# Reading a minibinder's interface with a Flavobacteriaceae histidine kinase

The target was a histidine kinase from Flavobacteriaceae, possibly a single domain of it: MEGLDLSNVKILIVEDNKINQMITKKILNKMNLYCDVVDNGEAAVEIVKEVTYDIVLMDIHMPGISGLEATKIIRTFDKELTIFALTAVTLEDKMHEFGDAGFDDIISKPFKQDDFEDKLHAALSGEKIISSFFS

The starting binder was a helical miniprotein of 66 residues: QRRMRRALRLLRRAFERIGEPELGERLYEIFREEGRFTDRDIEEFVEELDEDDIRELARYVRRAAQ

Co-folded model of the target and the binder:
């Protein structure tokens, strides 16, 4: 199949920075992808209990609970949700931590369409891309 | 003649639509302080903004300028 039907894909953006929220939202909208936005990890944990998302884009560094903490909490009740980490910095000694927290992949900030497209298609086809950072 | 970077010019022009081009300059400075945004990234972002987006950004930038 050339591509997956994107008309029913629900994406959650978890990001406290207004500019980053808007950048991510605009890129997703250009791809005709619908998204919701929450601005902290606590809100992310609550909304995924109420709404079924296909993909969560989880910023790592936020006030309150971090994206790592939020993801660990979500994994106590949802092991199937695809969660991508958004991070500006990925250090070799931190990569195991992302996998252990339950992230499915890592997307570098600033958020860019090309990087996201490949990961989106893999996630929706039932193949989860294990980042080389998790090996 | 001093040339204004295209990204900065586009940001000023976008905010001129609400009468506040200096907020566009301020937003350009915020992008540059982040250090991860190229001028091309900024240009692509600005091209997608409508007036409601610009008003929302203006509120954020005014608060950051305090």
């Amino acid at each position: 199949m050339e591509g997956l039907d994107l008309s029913n894909v629900k994406i959650l953006i978890v990001e406290d920075n207004k500019i980053n929220q808007m950048i991510t939202k605009k890129i997703l909208n250009k791809m005709n992808l619908y998204c919701d936005v929450v601005d902290n990890g606590e809100a992310a944990v609550e909304i995924v209990k109420e709404v079924t998302y296909d993909i969560v884009l989880m910023d790592i560094h936020m006030p309150g609970i971090s994206g790592l903490e939020a993801t660990k909490i979500i994994r106590t009740f949802d092991k199937e949700l695809t969660i991508f980490a958004l991070t500006a910095v990925t250090l070799e000694d931190k990569m195991h931590e992302f996998g252990d927290a339950g992230f499915d992949d890592i997307i570098s900030k600033p958020f860019k369409q090309d990087d996201f497209e490949d990961k989106l298609h893999a996630a929706l086809s039932g193949e989860k891309i294990i980042s080389s950072f998790f090996s | 003649q001093r040339r204004m970077r295209r990204a900065l010019r586009l940001l000023r022009r976008a905010f001129e639509r609400i009468g506040e081009p200096e907020l566009g300059e301020r937003l350009y400075e915020i992008f540059r302080e982040e250090g991860r945004f190229t001028d091309r990234d900024i240009e692509e972002f600005v091209e997608e903004l409508d007036e409601d987006d610009i008003r929302e950004l203006a509120r954020y930038v005014r608060r950051a300028a305090q």

The site centred on a helical stretch of the target, where hydrophobic Ile19, Met22 and Ile23 lay among Asn20, Lys18, Lys26 and Lys30. Neighbouring target loops supplied Ala88, Pro110 and Lys112.

All structures and binding effects here were computed, not measured. Every mutation was made in the binder, and each variant was compared with the template, the best design up to that point.

## Variant 1

Phenylalanine went in place of Leu27, arginine in place of Glu29 and isoleucine in place of Glu56. Leu27 had touched target Ile19, Glu29 had no steady contact, and Glu56 had formed a salt bridge with target Lys18.

As a result, predicted affinity fell sharply. No reliable pose emerged, so no one mutation could be blamed.

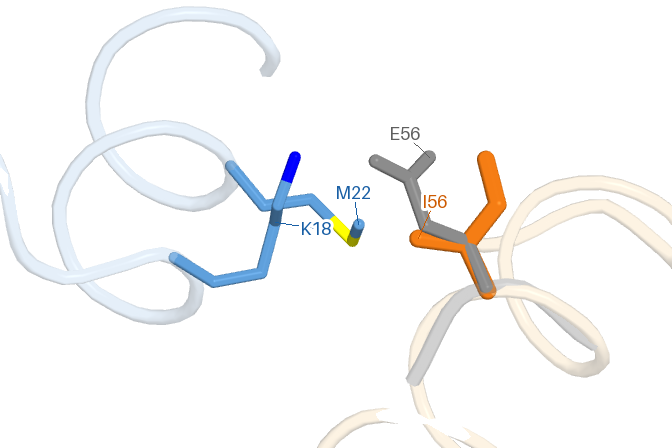
Isoleucine in place of Glu56, overlaid on the template's pose near target Lys18 and Met22, with old side chain gray, new orange and target blue. These views use one predicted model apiece and draw its polar contacts as dashes; the discussion ignores those that don't recur across predictions.

## Variant 2

This variant had alanine in place of Leu10, histidine in place of Gly35, isoleucine in place of Glu56 and glutamate in place of Tyr60. Leu10 and Gly35 had lacked steady contacts, Glu56 had paired with target Lys18, and Tyr60 had rested on target Lys18 and Ile19.

It was predicted to stick better and became the template. His35, ending helix 2, hydrogen-bonded to target Asn20, Ile56 met target Met22, and Glu60 kept the tyrosine's partners. Binder Leu57 gained target Ile19, while binder Arg36 left target Ala88 and the like-charged Lys109. Any of these might have helped.

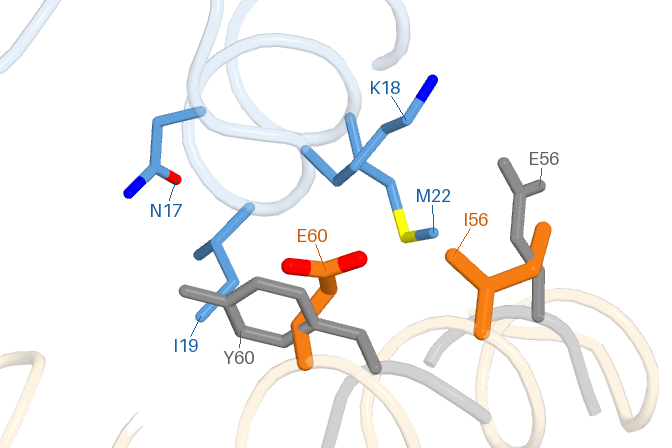
Glutamate in place of Tyr60 and isoleucine in place of Glu56, with target Lys18, Ile19 and Met22.

## Variant 3

Glutamine went in place of Asp41, a helix 3 residue salt-bridged to target Lys112.

Computed affinity decreased relative to the template. Gln41 lay against target Pro110 instead, which apparently did not repay the lost charge pair.

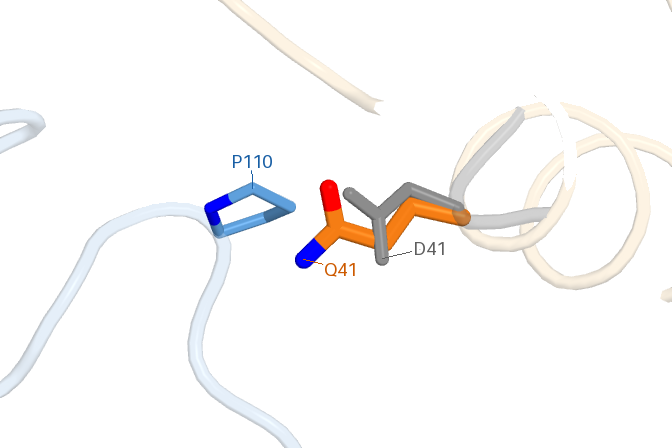
Glutamine in place of Asp41 near target Pro110, with the template overlaid on the new pose.

## Variant 4

Leucine went in place of Phe37, a loop residue touching target Ile23 and Pro110.

In a word, the prediction was "better", and this became the template. Leu37 kept only Pro110, and binder Leu57 lost target Ile19. The contacts did not explain the gain, though a smaller side chain may have seated the loop more easily.

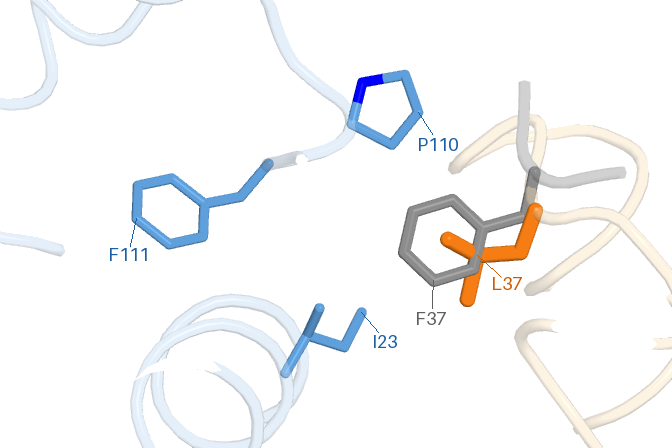
Leucine in place of Phe37, with target Ile23, Pro110 and Phe111.

## Variant 5

The mutations were arginine in place of His35, tyrosine in place of Phe45, arginine in place of Glu48 and phenylalanine in place of Leu57. On the target, His35 had touched Ile19, Asn20 and Ile23; Phe45, Met22, Ile23 and Lys26; Glu48, Lys26 and Lys30; and Leu57, Met22.

Together they greatly lowered predicted affinity, leaving no trustworthy pose. Added positive charge facing lysines and extra bulk around Met22 were both plausible causes.

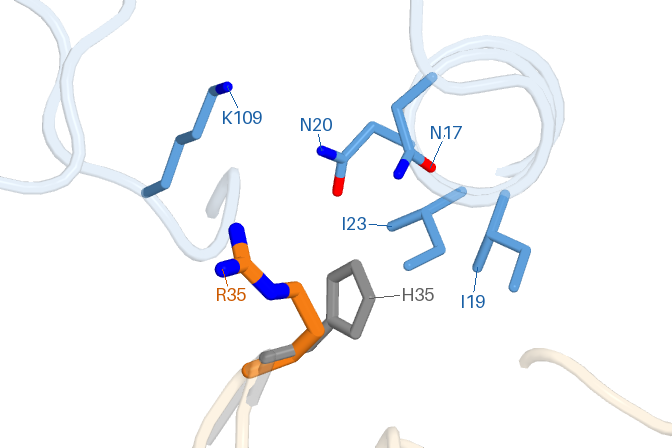
Arginine in place of His35, overlaid on the template's pose near target Ile19, Asn20 and Ile23.

## Variant 6

Proline went in place of Leu27, phenylalanine in place of His35, arginine in place of Glu48 and isoleucine in place of Arg59. Leu27 had grazed target Ile19, His35 had bonded to target Asn20, Glu48 had met target Lys26 and Lys30, and Arg59 had no steady partner.

This binder was expected to stick far worse than the template. Phe35 packed in the same area without the hydrogen bond, and Arg48 placed positive charge against target Lys30. Pro27 may also have disrupted helix 2.

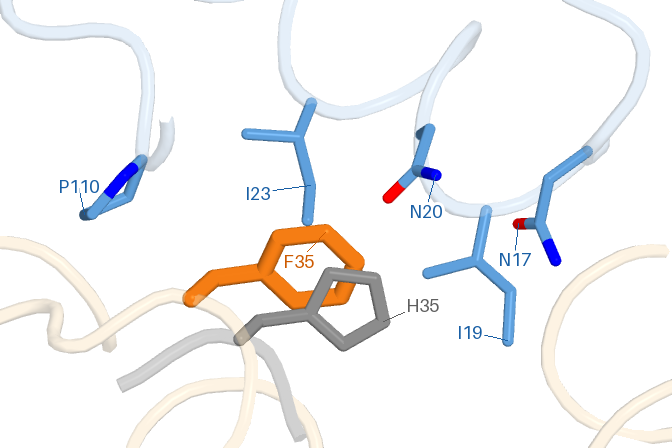
Phenylalanine in place of His35, with target Ile19, Asn20 and Ile23.

## Variant 7

This variant carried valine in place of Arg36, leucine in place of Phe45, aspartate in place of Glu48 and isoleucine in place of Leu57. Arg36 had touched target Pro110 and bonded to the backbone of target Lys109; the others had covered target Met22, Ile23, Lys26 and Lys30.

Modelled affinity decreased greatly. The pose shifted: Leu45 kept only target Lys26, Asp48 lost steady contact, and binder His35 lost its hydrogen bond. Val36 and Ile57 found new hydrophobic contacts, but the shortened helix 3 side chains perhaps could not anchor the binder.

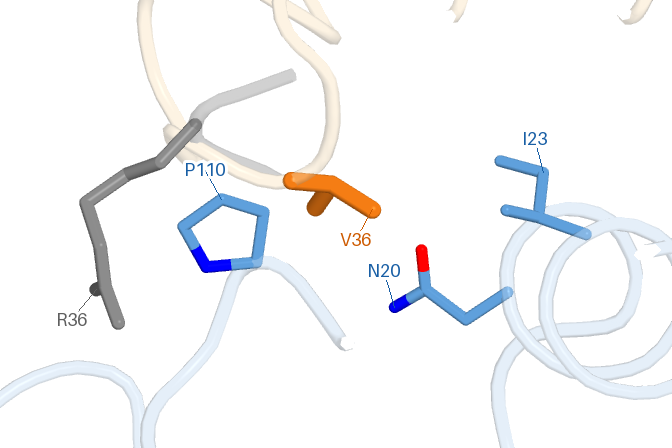
Valine in place of Arg36 near target Asn20, Ile23 and Pro110, with the template overlaid on the new pose.

## Variant 8

Aspartate went in place of Glu44, tyrosine in place of Asp53 and aspartate in place of Glu60. Glu44 and Asp53 had formed salt bridges with target Lys30 and Lys26 respectively, and Glu60 had touched target Lys18 and Ile19.

The forecast, in short, was "much worse". No dependable pose was found. Removing one acid and shortening two may have weakened pairing with the lysines.

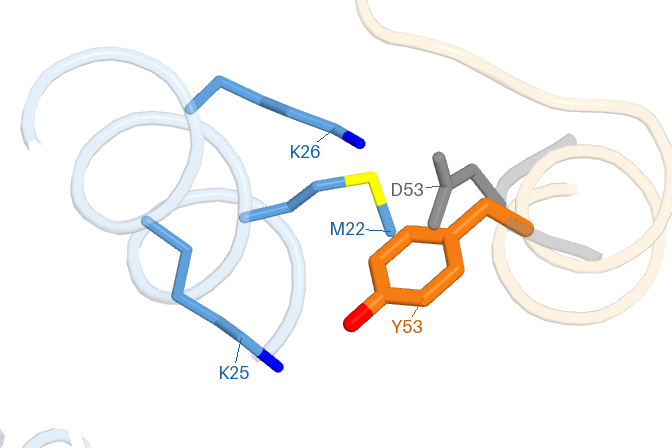
Tyrosine in place of Asp53, overlaid on the template's pose near target Met22, Lys25 and Lys26.

## Variant 9

The mutations were tyrosine in place of Phe31, methionine in place of Ile56, isoleucine in place of Leu57 and alanine in place of Glu60. Phe31 had covered target Ile19 and Ile23, Ile56 and Leu57 target Met22, and Glu60 target Lys18 and Ile19.

Predicted affinity dropped steeply as a result. The binder could not be placed reliably, perhaps because so much hydrophobic packing changed at once.

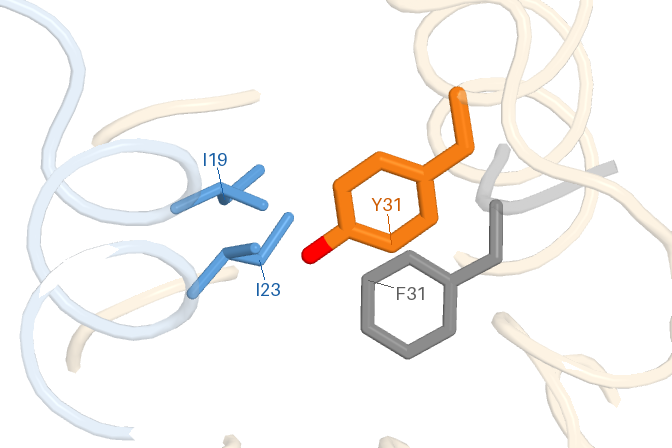
Tyrosine in place of Phe31, with target Ile19 and Ile23.

## Variant 10

Leucine went in place of Ile56, which lay in helix 4 against target Met22.

This binder was predicted to stick about as well as the template, which was retained. Leu56 also met Met22, suggesting that either branching pattern fitted.

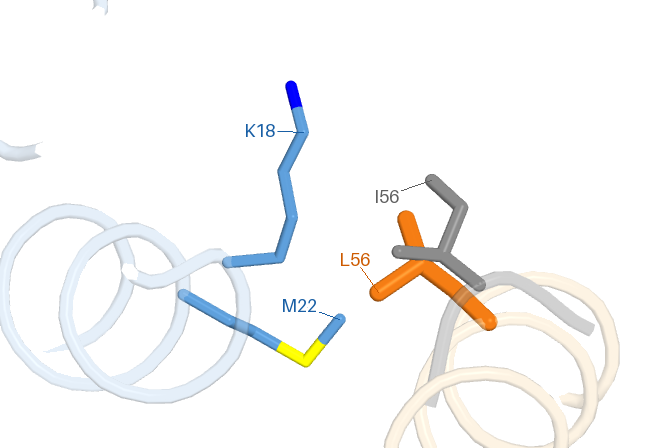
Leucine in place of Ile56, with target Lys18 and Met22.

## Variant 11

Valine went in place of Glu60, the helix 4 residue on target Lys18 and Ile19.

Computed affinity declined relative to the template. Val60 touched the same residues, so the loss may have reflected the missing negative charge near Lys18, or valine's weaker preference for helices.

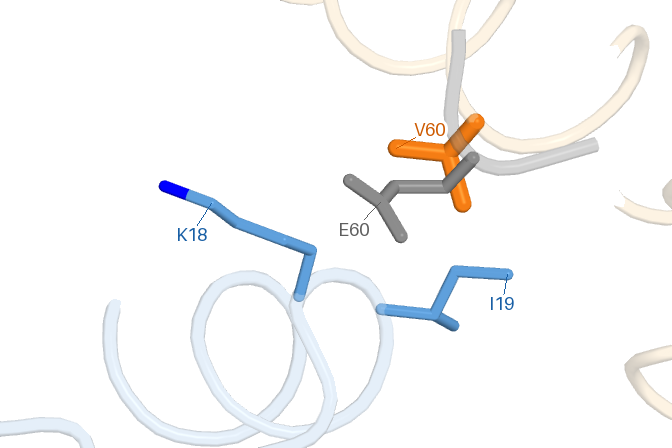
Valine in place of Glu60, with target Lys18 and Ile19.

## Variant 12

Asparagine went in place of Ile30, serine in place of Asp53 and glutamine in place of Arg59. Ile30 had brushed target Ile19, Asp53 had touched target Met22 and paired with Lys26, and Arg59 had no steady contact.

Summed up, the prediction was "far worse". Ser53 lost the salt bridge and scarcely reached Met22, a likely contributor. The backbone hydrogen bond to target Lys26 also moved from binder Glu48 to Glu47.

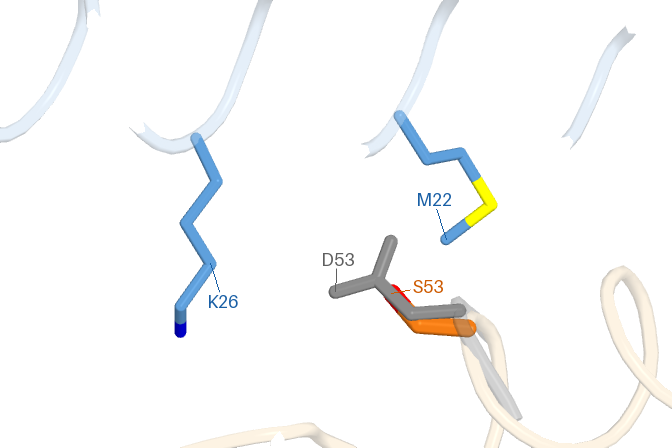
Serine in place of Asp53, with target Met22 and Lys26.

## Variant 13

Arginine went in place of Leu57, a helix 4 residue against target Met22.

This mutation alone caused a large fall in predicted affinity, and no credible pose remained. A long, positive side chain probably suited neither the hydrophobic patch nor the surrounding lysines.

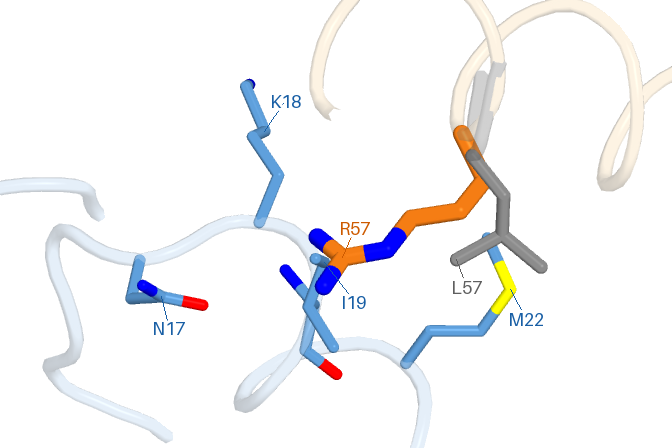
Arginine in place of Leu57, overlaid on the template's pose near target Lys18, Ile19 and Met22.

## Variant 14

This variant had glutamate in place of Arg13, leucine in place of Phe31 and methionine in place of Glu48. Arg13 had no steady contact, Phe31 had covered target Ile19 and Ile23, and Glu48 had touched target Lys26 and Lys30.

It was expected to stick better and became the template. Met48 kept both contacts and the backbone hydrogen bond to Lys26, perhaps lying well along the lysines' hydrocarbon stems. Leu31 only skimmed its partners, and Glu13 made no steady contact. The contacts did not reveal which mutation helped.

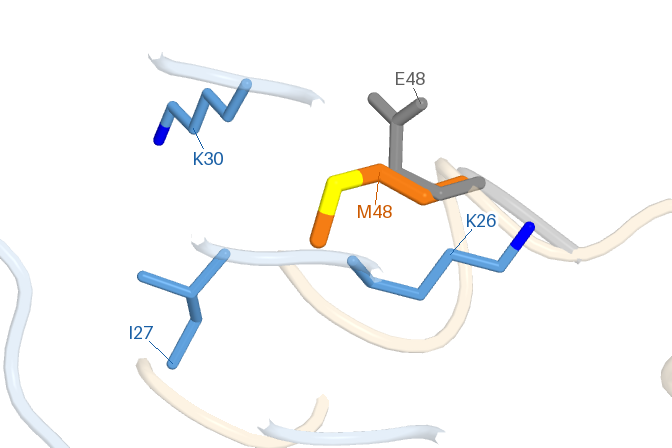
Methionine in place of Glu48, with target Lys26, Ile27 and Lys30.

## Variant 15

The mutations were phenylalanine in place of Leu37, lysine in place of Glu44, methionine in place of Leu49 and arginine in place of Glu60. On the target, Leu37 had touched Ile23 and Pro110, Glu44 had paired with Lys30, Leu49 had grazed Met22 and Lys26, and Glu60 had met Lys18 and Ile19.

Modelled affinity was far below the template's, with no reliable pose. Two charge reversals beside target lysines suggested repulsion.

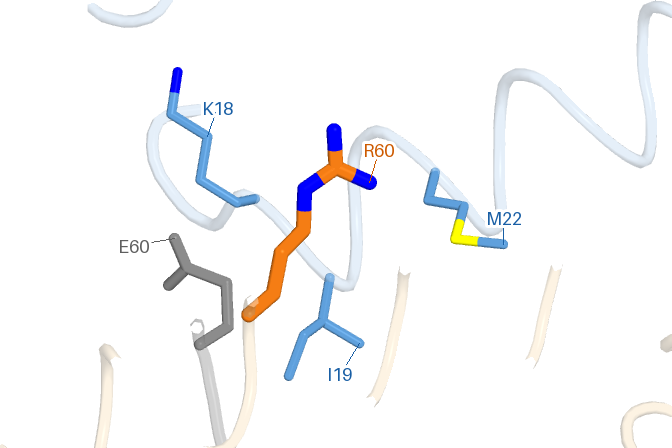
Arginine in place of Glu60, with target Lys18, Ile19 and Met22.

## Variant 16

Aspartate went in place of His35, phenylalanine in place of Arg36, isoleucine in place of Glu44 and glutamine in place of Phe45. His35 had bonded to target Asn20, Arg36 had brushed target Ala88 and Pro110, Glu44 had paired with target Lys30, and Phe45 had covered target Met22, Ile23 and Lys26.

The computed verdict was "much worse", without a convincing pose. Polar groups over hydrophobic surface and removal of a salt-bridging acid could each have contributed.

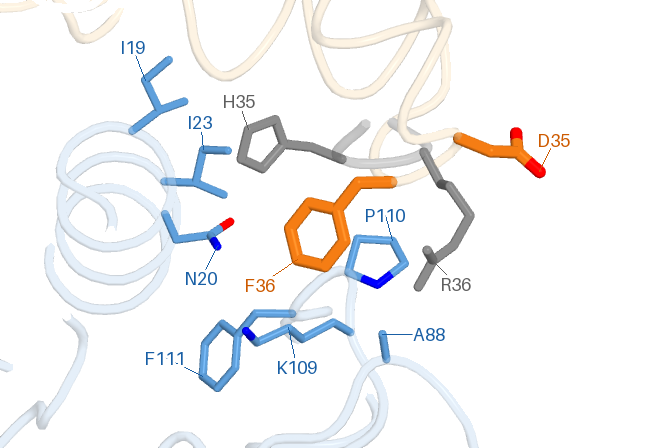
Aspartate in place of His35 and phenylalanine in place of Arg36, overlaid on the template's pose near target Asn20, Ile23 and Pro110.

## Variant 17

This variant carried proline in place of Arg36, threonine in place of Glu44, tyrosine in place of Phe45 and threonine in place of Leu57. Arg36 had skimmed the target's loops, Glu44 had paired with target Lys30, and Phe45 and Leu57 had shared target Met22.

As a result, expected affinity decreased greatly, and the pose was uncertain. Hydroxyl groups near Met22 and the missing acid were possible reasons.

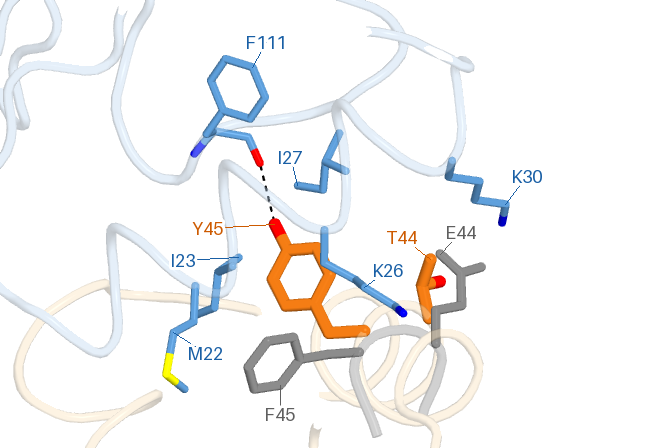
Tyrosine in place of Phe45 and threonine in place of Glu44, with target Met22, Ile23, Lys26 and Lys30.

## Variant 18

Serine went in place of Gln1, which had no steady target contact.

The binder was predicted to stick about as well as the template, which stayed. Ser1 likewise lay clear of the interface.

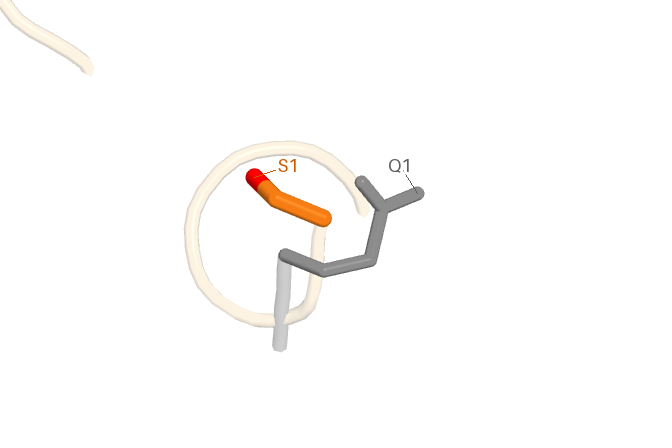
Serine in place of Gln1, with no target residue close enough to draw.

## Variant 19

Leucine again went in place of Ile56, against target Met22, this time on the newer template.

Computed affinity roughly matched the template's, and the mutation was not kept. Leu56 preserved the contact, again suggesting tolerance of either isomer.

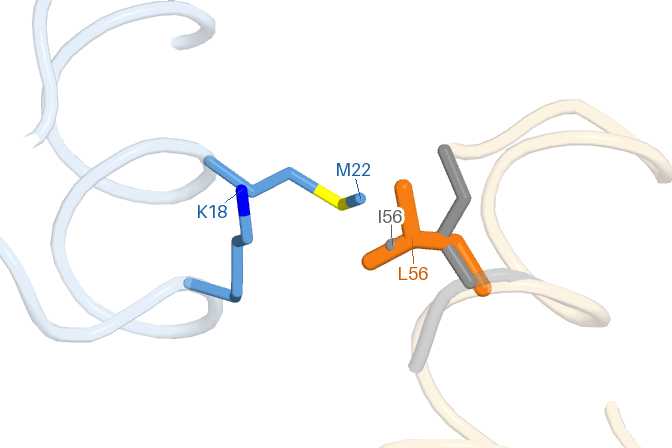
Leucine in place of Ile56, with target Lys18 and Met22.

## What the predictions favored

The best design was variant 14, which also carried the mutations of variants 2 and 4: QRRMRRALRALREAFERIGEPELGERLYEILREEHRLTDRDIEEFVEMLDEDDIRILAREVRRAAQ

Its interface was modelled with confidence, and it was predicted to bind far better than the starting binder.

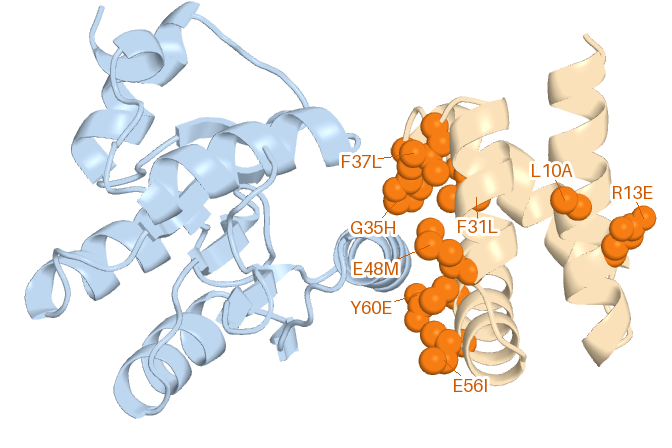
The final complex, with target pale blue, binder pale orange and side chains that differ from the start as orange spheres.

The predictions favored hydrophobic cover for the target's central patch: Phe45 on Met22 and Ile23, and Leu57 with either isoleucine or leucine at 56 on Met22. Binder His35 both covered target Ile19 and Ile23 and hydrogen-bonded to Asn20, while leucine outperformed phenylalanine at binder position 37, beside target Pro110.

Around that patch, they favored acids facing the target's lysines: Asp41 at Lys112, Glu44 at Lys30, Asp53 at Lys26 and Glu60 near Lys18. Binder position 48 accommodated a long side chain, glutamate or methionine, against target Lys26 and Lys30.

Single mutations argued against arginine at binder position 57, glutamine at 41 and valine at 60. Combined mutations suggested, less firmly, avoiding positive charge opposite the lysines, shorter side chains at 44 and 48, and smaller or more polar replacements for Phe45.